# Fitting a minibinder to the charged and greasy surface of RspR

A surface that mixes charged and greasy side chains poses a chemical problem: a binder has to cover the hydrophobic patches without stranding the neighbouring charges away from water. The site on the HTH-type transcriptional repressor RspR was such a surface, with arginines and carboxylates scattered among methionines, prolines and aromatic rings.

Target sequence: MGGRAGHKPCPDDVPHGIPRRSREDKHQMKAPSNLITGEVRTKIRGMILASELKPGQRLIEDDLIQLLGVGRTPVREALLILQGEGFIARNRGWEVQGVDHLQVNAIFESRAAIEAETARLAARKITPEACDALAALIEQMEPSTHLPRLALNRLNSEFHELIVKAADNVVLTQFHERIQFYYWALRIPVMFSDEQLSATNAQHRELLDALRAHDEVRATQIARHHVETTMGIVEPALPR

Starting minibinder, 65 residues: MEELFQEVLDDLGIRNIPPRLYREMRATAKKIYDRLAAGGLTEEAKRLIRIEAADKIWDIVRISY

Backbone model:
Amino acid sequence: MGGRAGHKPCPDDVPHGIPRRSREDKHQMKAPSNLITGEVRTKIRGMILASELKPGQRLIEDDLIQLLGVGRTPVREALLILQGEGFIARNRGWEVQGVDHLQVNAIFESRAAIEAETARLAARKITPEACDALAALIEQMEPSTHLPRLALNRLNSEFHELIVKAADNVVLTQFHERIQFYYWALRIPVMFSDEQLSATNAQHRELLDALRAHDEVRATQIARHHVETTMGIVEPALPR
Amino acid sequence: MEELFQEVLDDLGIRNIPPRLYREMRATAKKIYDRLAAGGLTEEAKRLIRIEAADKIWDIVRISY
């Protein structure tokens, strides 16, 4: 009985994508497989994004082990992480996730519904402390800070994660993870201008105002509109 | 380096890049290029540069919300 990955979390449940601060290359780190898993994930994702691995292409674990010069465990762990990130599908084996831009409207409609209900529940349940944390994130995301886009993306994720936490609904959180998987599988690059970033951060302020007021109706409307604004920015970037 | 960077942008489907974002993506690609091409710009080095640059630039442009 091969494979010992019996307790794999959904990759959306794991704070990957940003390396943890290790103890500065200490030899006391657990087996290199954890570091190797991250490197294998990065390499396979890069190969997909650089078109070396094609949509629908079958991925054989033994081939990847040989190609990458690593063990089975890091390969299998990386494939599971990439599956949760929308790059790999499980269909009687592993394959590169296909991209179907015909589904983009359905995905955005579903995302708008999920985000709107999340915002409604957050408005009902949010604490003043959480509102203050959201306000601090909004200030950091102002264009005048001149942060790199990677840093802005992290702050934006943290802002929305706090709202999901405030909604305090474990089933809805799982729907967020699922719709995010579908969205990432579209592989749409985001080219927000400074003006568009300013406009979307103004929507964050409007949402925070509704949350502070416990205004469920307004929070719903603003969250839905926020998703629709993003769609309007992303739609012209869709490939043919 | 410029040819490799353009190949990465093409692979990612990136078009119409705001100037500040372009500089960030280019700086990211240059850092990778300088490291991986230090021993010579072999065909394998070019391949590895493309792979890593695609991965890192994707983190800059992927939407989270």
């Amino acid at each position: 009985m091969g494979g010992r990955a019996g307790h794999k979390p959904c990759p959306d449940d794991v704070p990957h994508g940003i390396p943890r601060r290790s103890r500065e290359d200490k030899h006391q780190m657990k087996a290199p497989s954890n570091l190797i898993t991250g490197e294998v994930r990065t390499k396979i994702r890069g190969m997909i994004l650089a078109s070396e691995l094609k949509p629908g292409q079958r991925l054989i674990e033994d081939d990847l082990i040989q190609l990458l010069g690593v063990g089975r465990t890091p390969v299998r762990e990386a494939l599971l992480i990439l599956q949760g990130e929308g790059f790999i599908a499980r269909n009687r084996g592993w394959e590169v996730q296909g991209v179907d831009h015909l589904q983009v409207n359905a995905i955005f409609e579903s995302r708008a519904a999920i985000e709107a209900e999340t915002a409604r529940l957050a408005a009902r349940k949010i604490t003043p402390e959480a509102c203050d944390a959201l306000a601090a994130l909004i200030e950091q995301m102002e264009p005048s800070t001149h942060l790199p886009r990677l840093a802005l993306n992290r702050l934006n994720s943290e802002f929305h994660e706090l709202i999901v936490k405030a909604a305090d609904n474990v089933v809805l959180t799982q729907f967020h993870e699922r719709i995010q998987f579908y969205y990432w599988a579209l592989r749409i690059p985001v080219m927000f201008s400074d003006e568009q970033l300013s406009a979307t951060n103004a929507q964050h302020r409007e949402l925070l105002d509704a949350l502070r007021a416990h205004d469920e109706v307004r929070a719903t409307q603003i969250a839905r509109h926020h998703v629709e604004t993003t769609m309007g920015i992303v739609e012209p970037a869709l490939p043919r | 380096m410029e040819e490799l960077f353009q190949e990465v942008l093409d692979d990612l489907g990136i078009r119409n890049i705001p100037p500040r974002l372009y500089r960030e993506m280019r700086a990211t690609a240059k850092k990778i290029y300088d490291r991986l091409a230090a021993g010579g710009l072999t065909e394998e080095a070019k391949r590895l540069i493309r792979i890593e640059a695609a991965d890192k630039i994707w983190d800059i442009v992927r939407i989270s919300y």

The binder's third helix lay against target Arg45 and Leu49, its first loop covered target Pro189 and Met191, and its tail reached target Tyr183 and His160. Each mutant was made from, and compared with, the best design so far, called the incumbent. All structures and binding effects described here were computed, and none was measured in an experiment.

## 1. Pro18 to Tyr, Trp58 to Leu, Tyr65 to His

In the binder's first loop, Pro18 touched target Met191 and Ser193. Trp58, on helix 3, nestled among target residues including Leu49, Phe87 and Pro189, while the terminal Tyr65 hydrogen-bonded to target His176. The mutant ranked far worse and gave no reliable bound model. Losing the broad indole ring was a plausible cause, though the three mutations could not be separated.

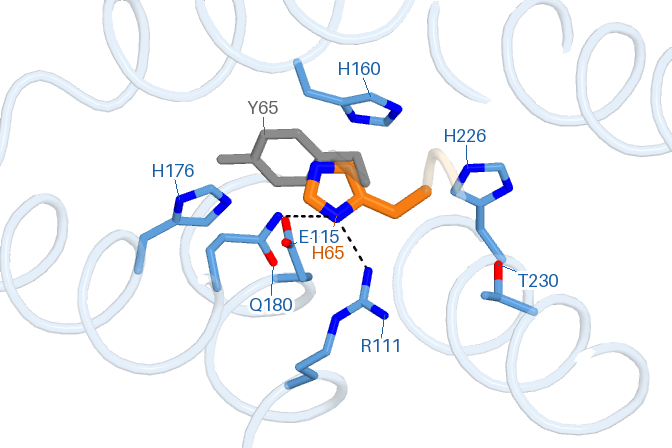
Tyr65 to His, with the old side chain gray, the new one orange and target residues, including Glu115, His160 and His176, blue. Dashes in these pictures mark polar contacts in a single prediction; the description keeps to bonds found in a majority of the models.

## 2. Leu48 to Met, Asp55 to Thr

Both mutations fell on helix 3, where Leu48 grazed target Lys43 and Asp55 formed a salt bridge with target Arg45. This pair came out far behind in the prediction, and its placement on RspR was uncertain. Threonine cannot supply aspartate's charge, but the methionine may also have contributed.

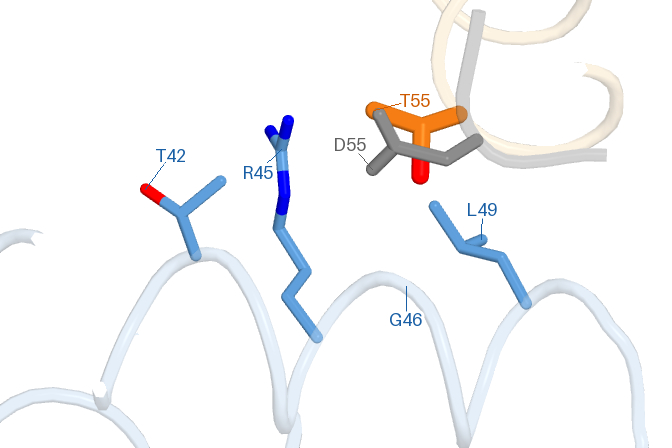
Asp55 to Thr beside target Thr42, Arg45, Gly46 and Leu49.

## 3. Leu21 to Met, Ile51 to Met

Leu21, on helix 2, rested against target Arg149 and Met191, and Ile51, on helix 3, against target Lys43, Gly46, Met47 and Glu52. The modelled interface deteriorated sharply, leaving no dependable contacts to inspect. Methionine is also hydrophobic, so branched shape or lower flexibility may have mattered at one or both positions.

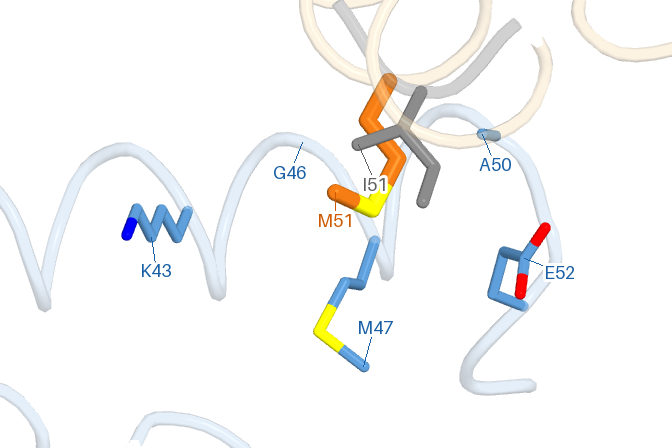
Ile51 to Met near target Lys43, Gly46, Met47 and Glu52.

## 4. Arg20 to Phe, Leu48 to Pro

Arg20 paired its charge with target Asp194 from helix 2, whereas Leu48 only brushed target Lys43. The mutant ranked far worse, with no convincing docked arrangement. Phenylalanine cannot form a salt bridge, and proline tends to break a helix, so either could have been responsible.

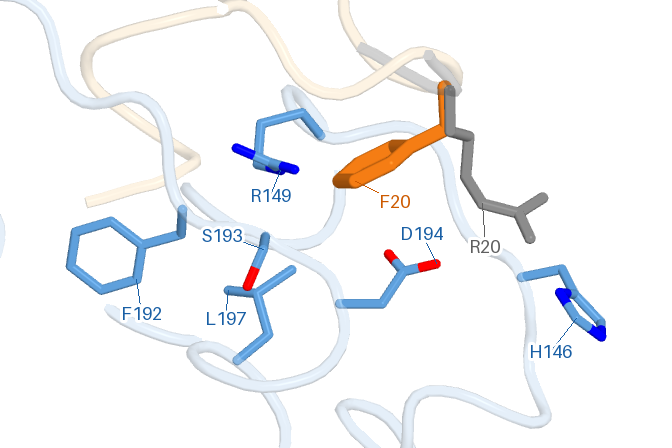
Arg20 to Phe, overlaid on the incumbent's pose, near target Arg149, Phe192 and Asp194.

## 5. Asp59 to Ile

Asp59, late in helix 3, joined Asp55 in pairing with target Arg45. This single mutation was predicted to diminish binding greatly, and no trustworthy complex emerged. The lost charge pairing probably contributed, perhaps along with an awkward fit for a side chain that branches close to the backbone.

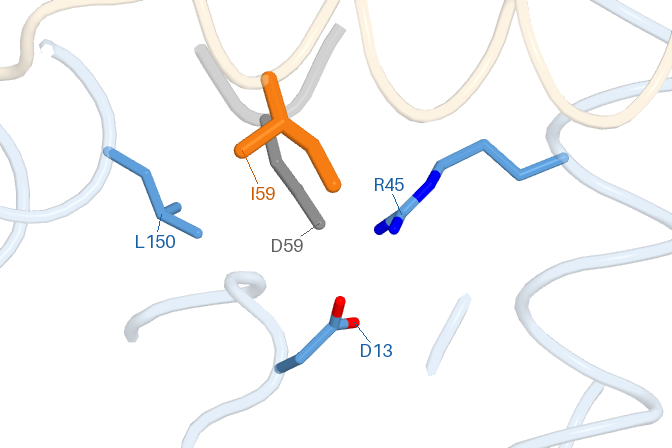
Asp59 to Ile with target Asp13, Arg45 and Leu150.

## 6. Ile17 to Pro

Ile17 sat in the binder's first loop and had no consistent partner on the target. With proline there, the design ranked far better and became the incumbent. Pro17 merely skimmed target Met191. Elsewhere, binder Ser64 gained contact with target Asn153, and binder Val61 lost contact with target Met191. These small changes hardly explained the gain. Proline restricts backbone rotation, so it may have held the loop in a suitable shape.

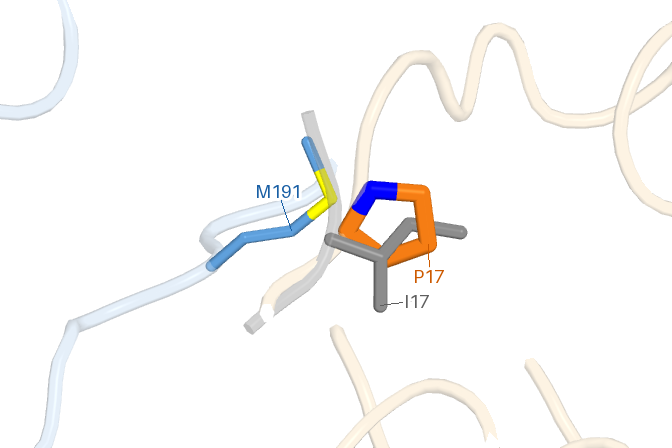
Ile17 to Pro next to target Met191.

## 7. Val61 to Trp

At the end of helix 3, Val61 touched target Pro189 and shared a backbone hydrogen bond with target Val190. The tryptophan mutant fell far behind in the prediction and could not be placed with confidence. Its bulky ring probably obstructed the close approach of the two backbones.

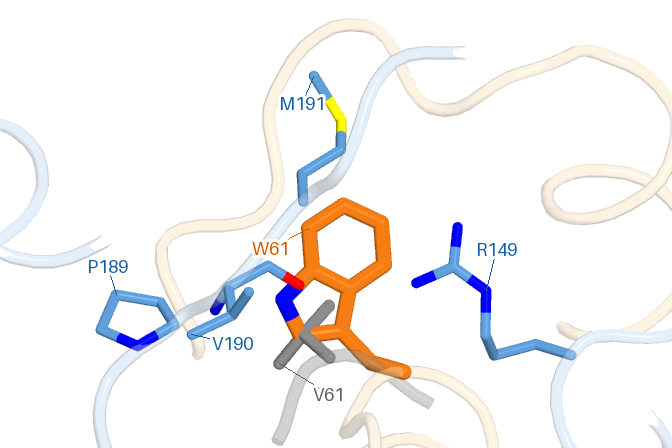
Val61 to Trp among target Arg149, Pro189, Val190 and Met191.

## 8. Trp58 to Tyr, Tyr65 to Phe

Trp58 spanned target Leu49, Phe87, Arg187, Ile188 and Pro189, while Tyr65 hydrogen-bonded to target Glu115 and His176. The ranking scarcely moved, and the incumbent stayed. Tyr58 gave up target Ile188 and Pro189 but reached Arg45, and Phe65 settled against target Arg111, Tyr183 and Thr230. Keeping both positions aromatic apparently preserved enough packing.

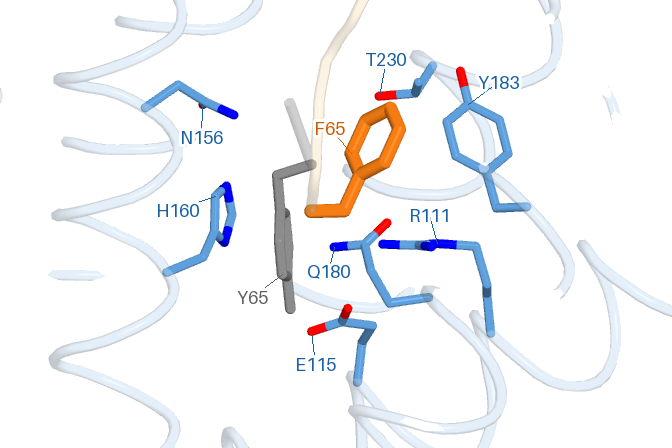
Tyr65 to Phe near target Arg111, Gln180, Tyr183 and Thr230.

## 9. Ala54 to Pro

Ala54 lay within helix 3, against target Leu49. The modelled interface deteriorated severely. Pro54 held no lasting contact, and the binder shifted: its Asp55 found target Lys54, but its Asp11 and Leu12 left target Ala50 and Leu49. Proline lacks the amide hydrogen that a helix needs, so it likely distorted this one.

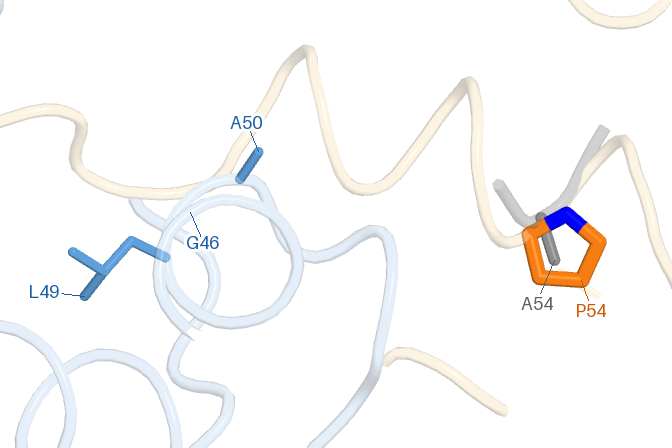
Ala54 to Pro beside target Gly46, Leu49 and Ala50.

## 10. Arg62 to Leu, Ile63 to Pro

In the binder's tail, Arg62 sat near the likewise positive target Arg45, and Ile63 leaned on target Tyr183 and Val190. The mutant came out ahead in the prediction, and both mutations were carried forward. Leu62 lightly touched target Asn153 and Val190, while Pro63 lay against target Tyr183 and Trp184 and kept a backbone hydrogen bond to the latter. Reduced repulsion, a stiffer tail or both could have helped.

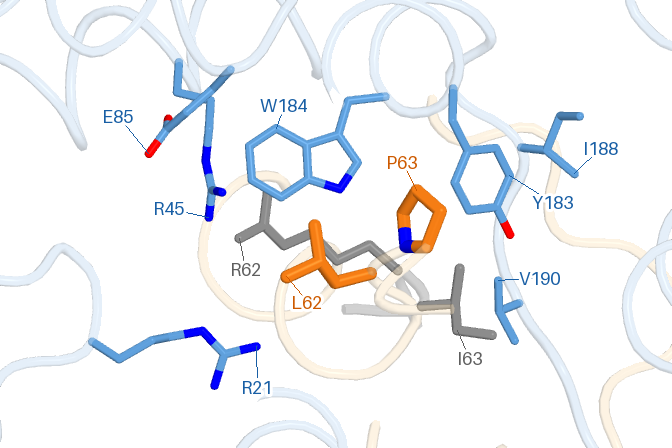
Ile63 to Pro and Arg62 to Leu with target Arg45, Tyr183, Trp184 and Val190.

## 11. Ile14 to Val, Trp58 to Tyr, Ile60 to Lys

Loop residue Ile14 covered target Pro189 and Met191. On helix 3, Trp58 occupied the patch around target Phe87, and Ile60 lay along target Arg149. Together the mutations ranked far worse, yielding no credible bound structure. Lysine was a natural suspect, since it would bring a positive charge close to that arginine.

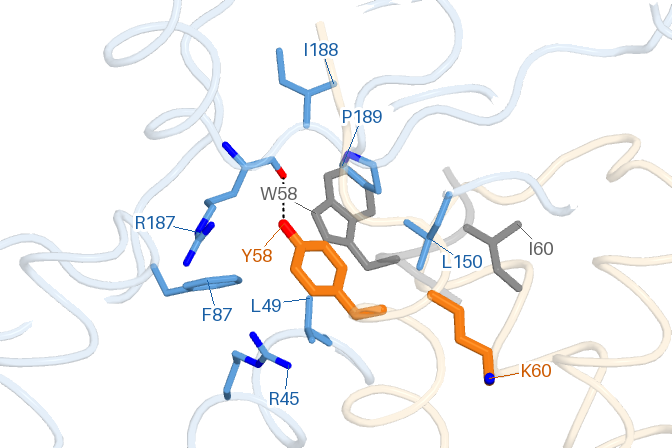
Trp58 to Tyr and Ile60 to Lys near target Leu49, Phe87, Leu150 and Pro189.

## 12. Asp11 to Ser, Ile60 to Thr, Ser64 to Asn

Asp11, on helix 1, touched target Ala50, Ile60 met target Arg149, and Ser64 in the tail made a backbone hydrogen bond to target Asn156. The combination was predicted to diminish binding substantially, and its geometry remained unresolved. As in mutant 11, position 60 had become more polar, hinting at a need for hydrophobic packing there, although neither mutant isolated it.

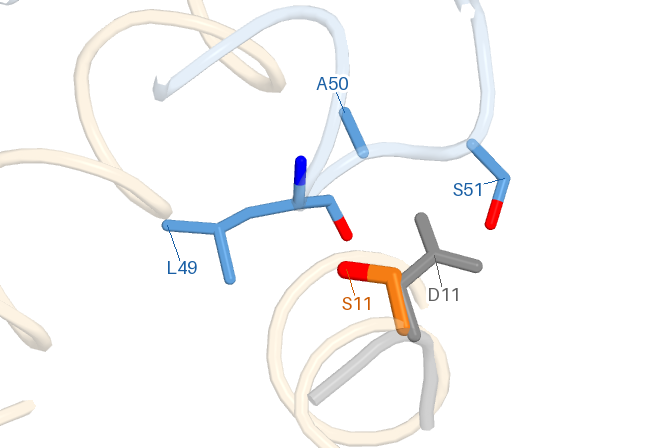
Asp11 to Ser, overlaid on the incumbent's pose, beside target Leu49, Ala50 and Ser51.

## 13. Ile14 to Val

Here Ile14, resting on target Pro189 and Met191, was shortened by one carbon. The mutant finished about level with the incumbent and was not kept. Val14 retained both partners, suggesting that the extra carbon was dispensable. Alongside mutant 8, this pointed further toward Lys60 as the trouble in mutant 11.

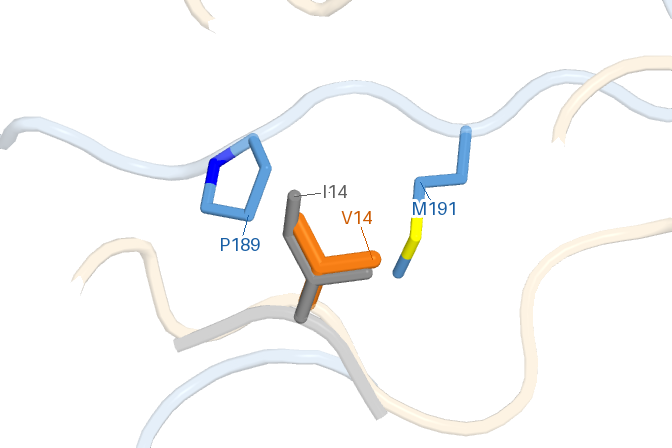
Ile14 to Val against target Pro189 and Met191.

## 14. Ile14 to Lys, Pro63 to Ala

Ile14 faced the nonpolar target pair Pro189 and Met191, and Pro63 faced the rings of target Tyr183 and Trp184. This mutant ranked far worse, without a reliable picture of the complex. A charge on the greasy patch, a looser tail or the two together might have accounted for that.

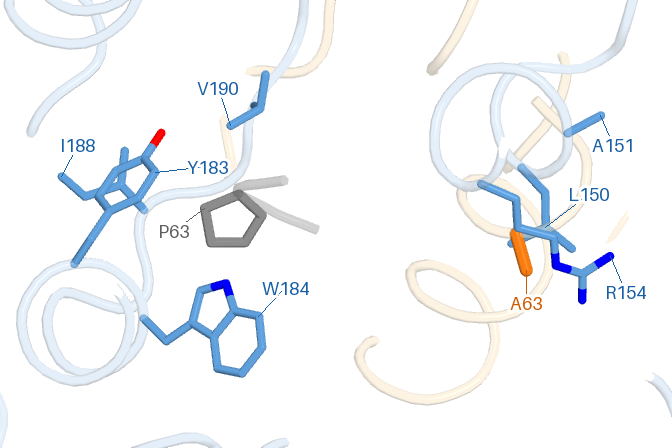
Pro63 to Ala, overlaid on the incumbent's pose, near target Tyr183, Trp184 and Val190.

## 15. Asp11 to Ala, Lys56 to Arg, Leu62 to Arg

Asp11 contacted target Ala50, Lys56 on helix 3 just reached target Thr42, and Leu62 grazed target Asn153 and Val190. The modelled interface improved, and the triple mutant became the incumbent. Ala11 still touched target Ala50, Arg56 had no regular partner, and Arg62 was back beside target Arg45. Binder Pro63 added contact with target Val190, and binder Ser64 gained a hydrogen bond to target Asn156.

Alanine may have suited helix 1 and its nonpolar neighbour better than aspartate, but no mutation could be credited alone. The return of Arg62 suggested that relieving repulsion had not been the main benefit in mutant 10.

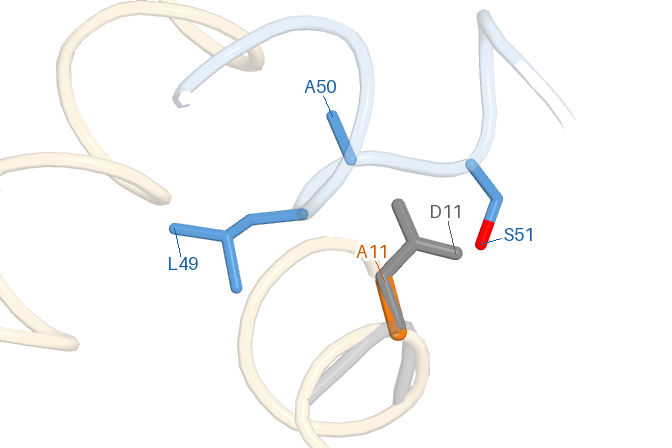
Asp11 to Ala beside target Leu49, Ala50 and Ser51.

## 16. Val61 to Phe, Pro63 to Val, Tyr65 to Phe

Val61 bonded backbone to backbone with target Val190, Pro63 sat against target Tyr183, Trp184 and Val190, and Tyr65 hydrogen-bonded to target Glu115. The prediction put this mutant far behind. Phe61 touched target Pro189, Val190 and Met191 but lacked the backbone bond, Val63 made only glancing contacts, and Phe65 moved against target Arg111 and Tyr183. Binder Ser64 also lost its hydrogen bonds. Extra bulk at 61 or the missing proline may have displaced the tail.

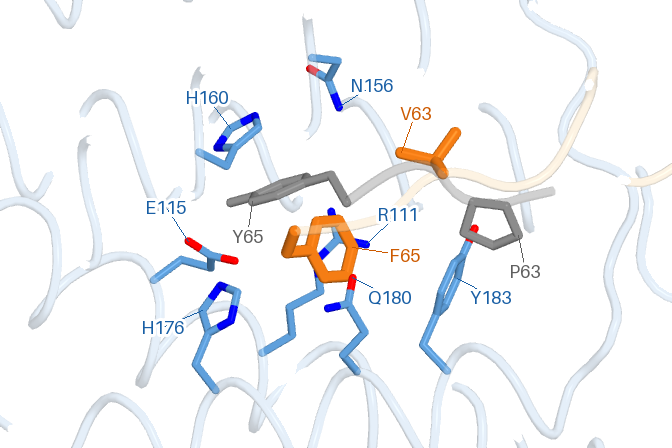
Tyr65 to Phe and Pro63 to Val near target Arg111, Glu115, Gln180 and Tyr183.

## 17. Tyr65 to Phe

This mutation removed only the hydroxyl of Tyr65, a residue that hydrogen-bonded to target Glu115 and lay against target His160 and His226. Predicted binding was essentially unchanged, so the incumbent remained. Phe65 lost that bond but kept the packing and added target Val227. The ring seemed to matter more than its hydroxyl, which made this mutation an unlikely sole cause of the drop in mutant 16.

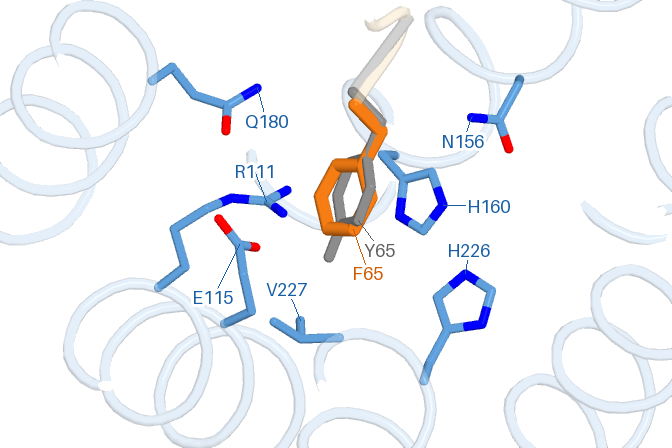
Tyr65 to Phe among target Glu115, His160, His226 and Val227.

## 18. Asp55 to Leu, Asp59 to Leu

Both helix 3 aspartates formed salt bridges with target Arg45. The double mutant ranked worse. Leu55 rested on target Thr42, Arg45 and Gly46, Leu59 hardly reached target Leu150 and Asn153, and binder Trp58 lost target Pro189. Nonpolar contact apparently did not replace the charge pairing. The setback was milder than in mutant 5, perhaps because leucine suits a helix better than isoleucine or because this incumbent was more tolerant.

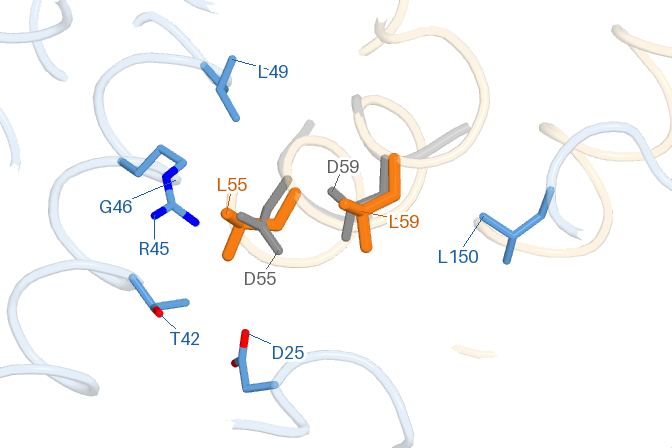
Asp55 to Leu and Asp59 to Leu with target Thr42, Arg45, Gly46 and Leu150.

## What RspR wanted from a binder

The best design was mutant 15, which ranked far better than the start and had a confidently predicted interface. Its net changes were Asp11 to Ala, Ile17 to Pro, Lys56 to Arg and Ile63 to Pro.

Final sequence: MEELFQEVLDALGIRNPPPRLYREMRATAKKIYDRLAAGGLTEEAKRLIRIEAADRIWDIVRPSY

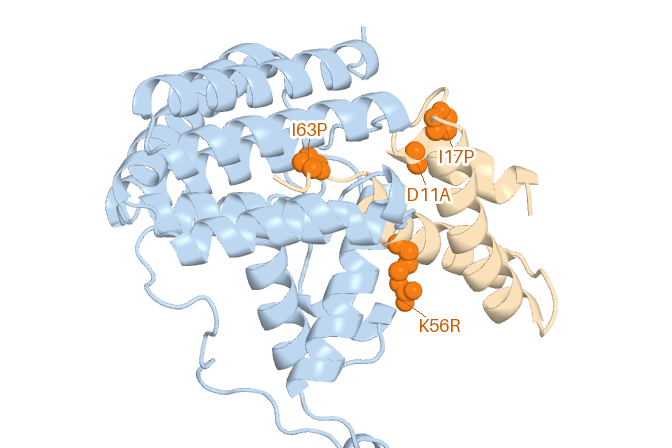
The final complex, with the target pale blue, the binder pale orange and side chains that differ from the start as orange spheres.

The predictions favored an intact third helix with acidic residues at binder positions 55 and 59 facing target Arg45, and an aromatic ring at 58 over target Leu49 and Phe87. They also favored a compact residue at binder position 61, where the backbones met, a branched hydrophobic one at 14, and an aromatic one at 65. Evidence for keeping binder Arg20, Leu21, Ile51 and Ile60 came only from combined mutations.

Proline's value depended on its location: it was strongly favored at loop position 17 and probably useful at tail position 63, while both mutants with proline inside helix 3 ranked far worse. The predictions also argued against large rings at 61 and hydrophobic replacements for the two aspartates, and more tentatively against lysine at 14 or 60.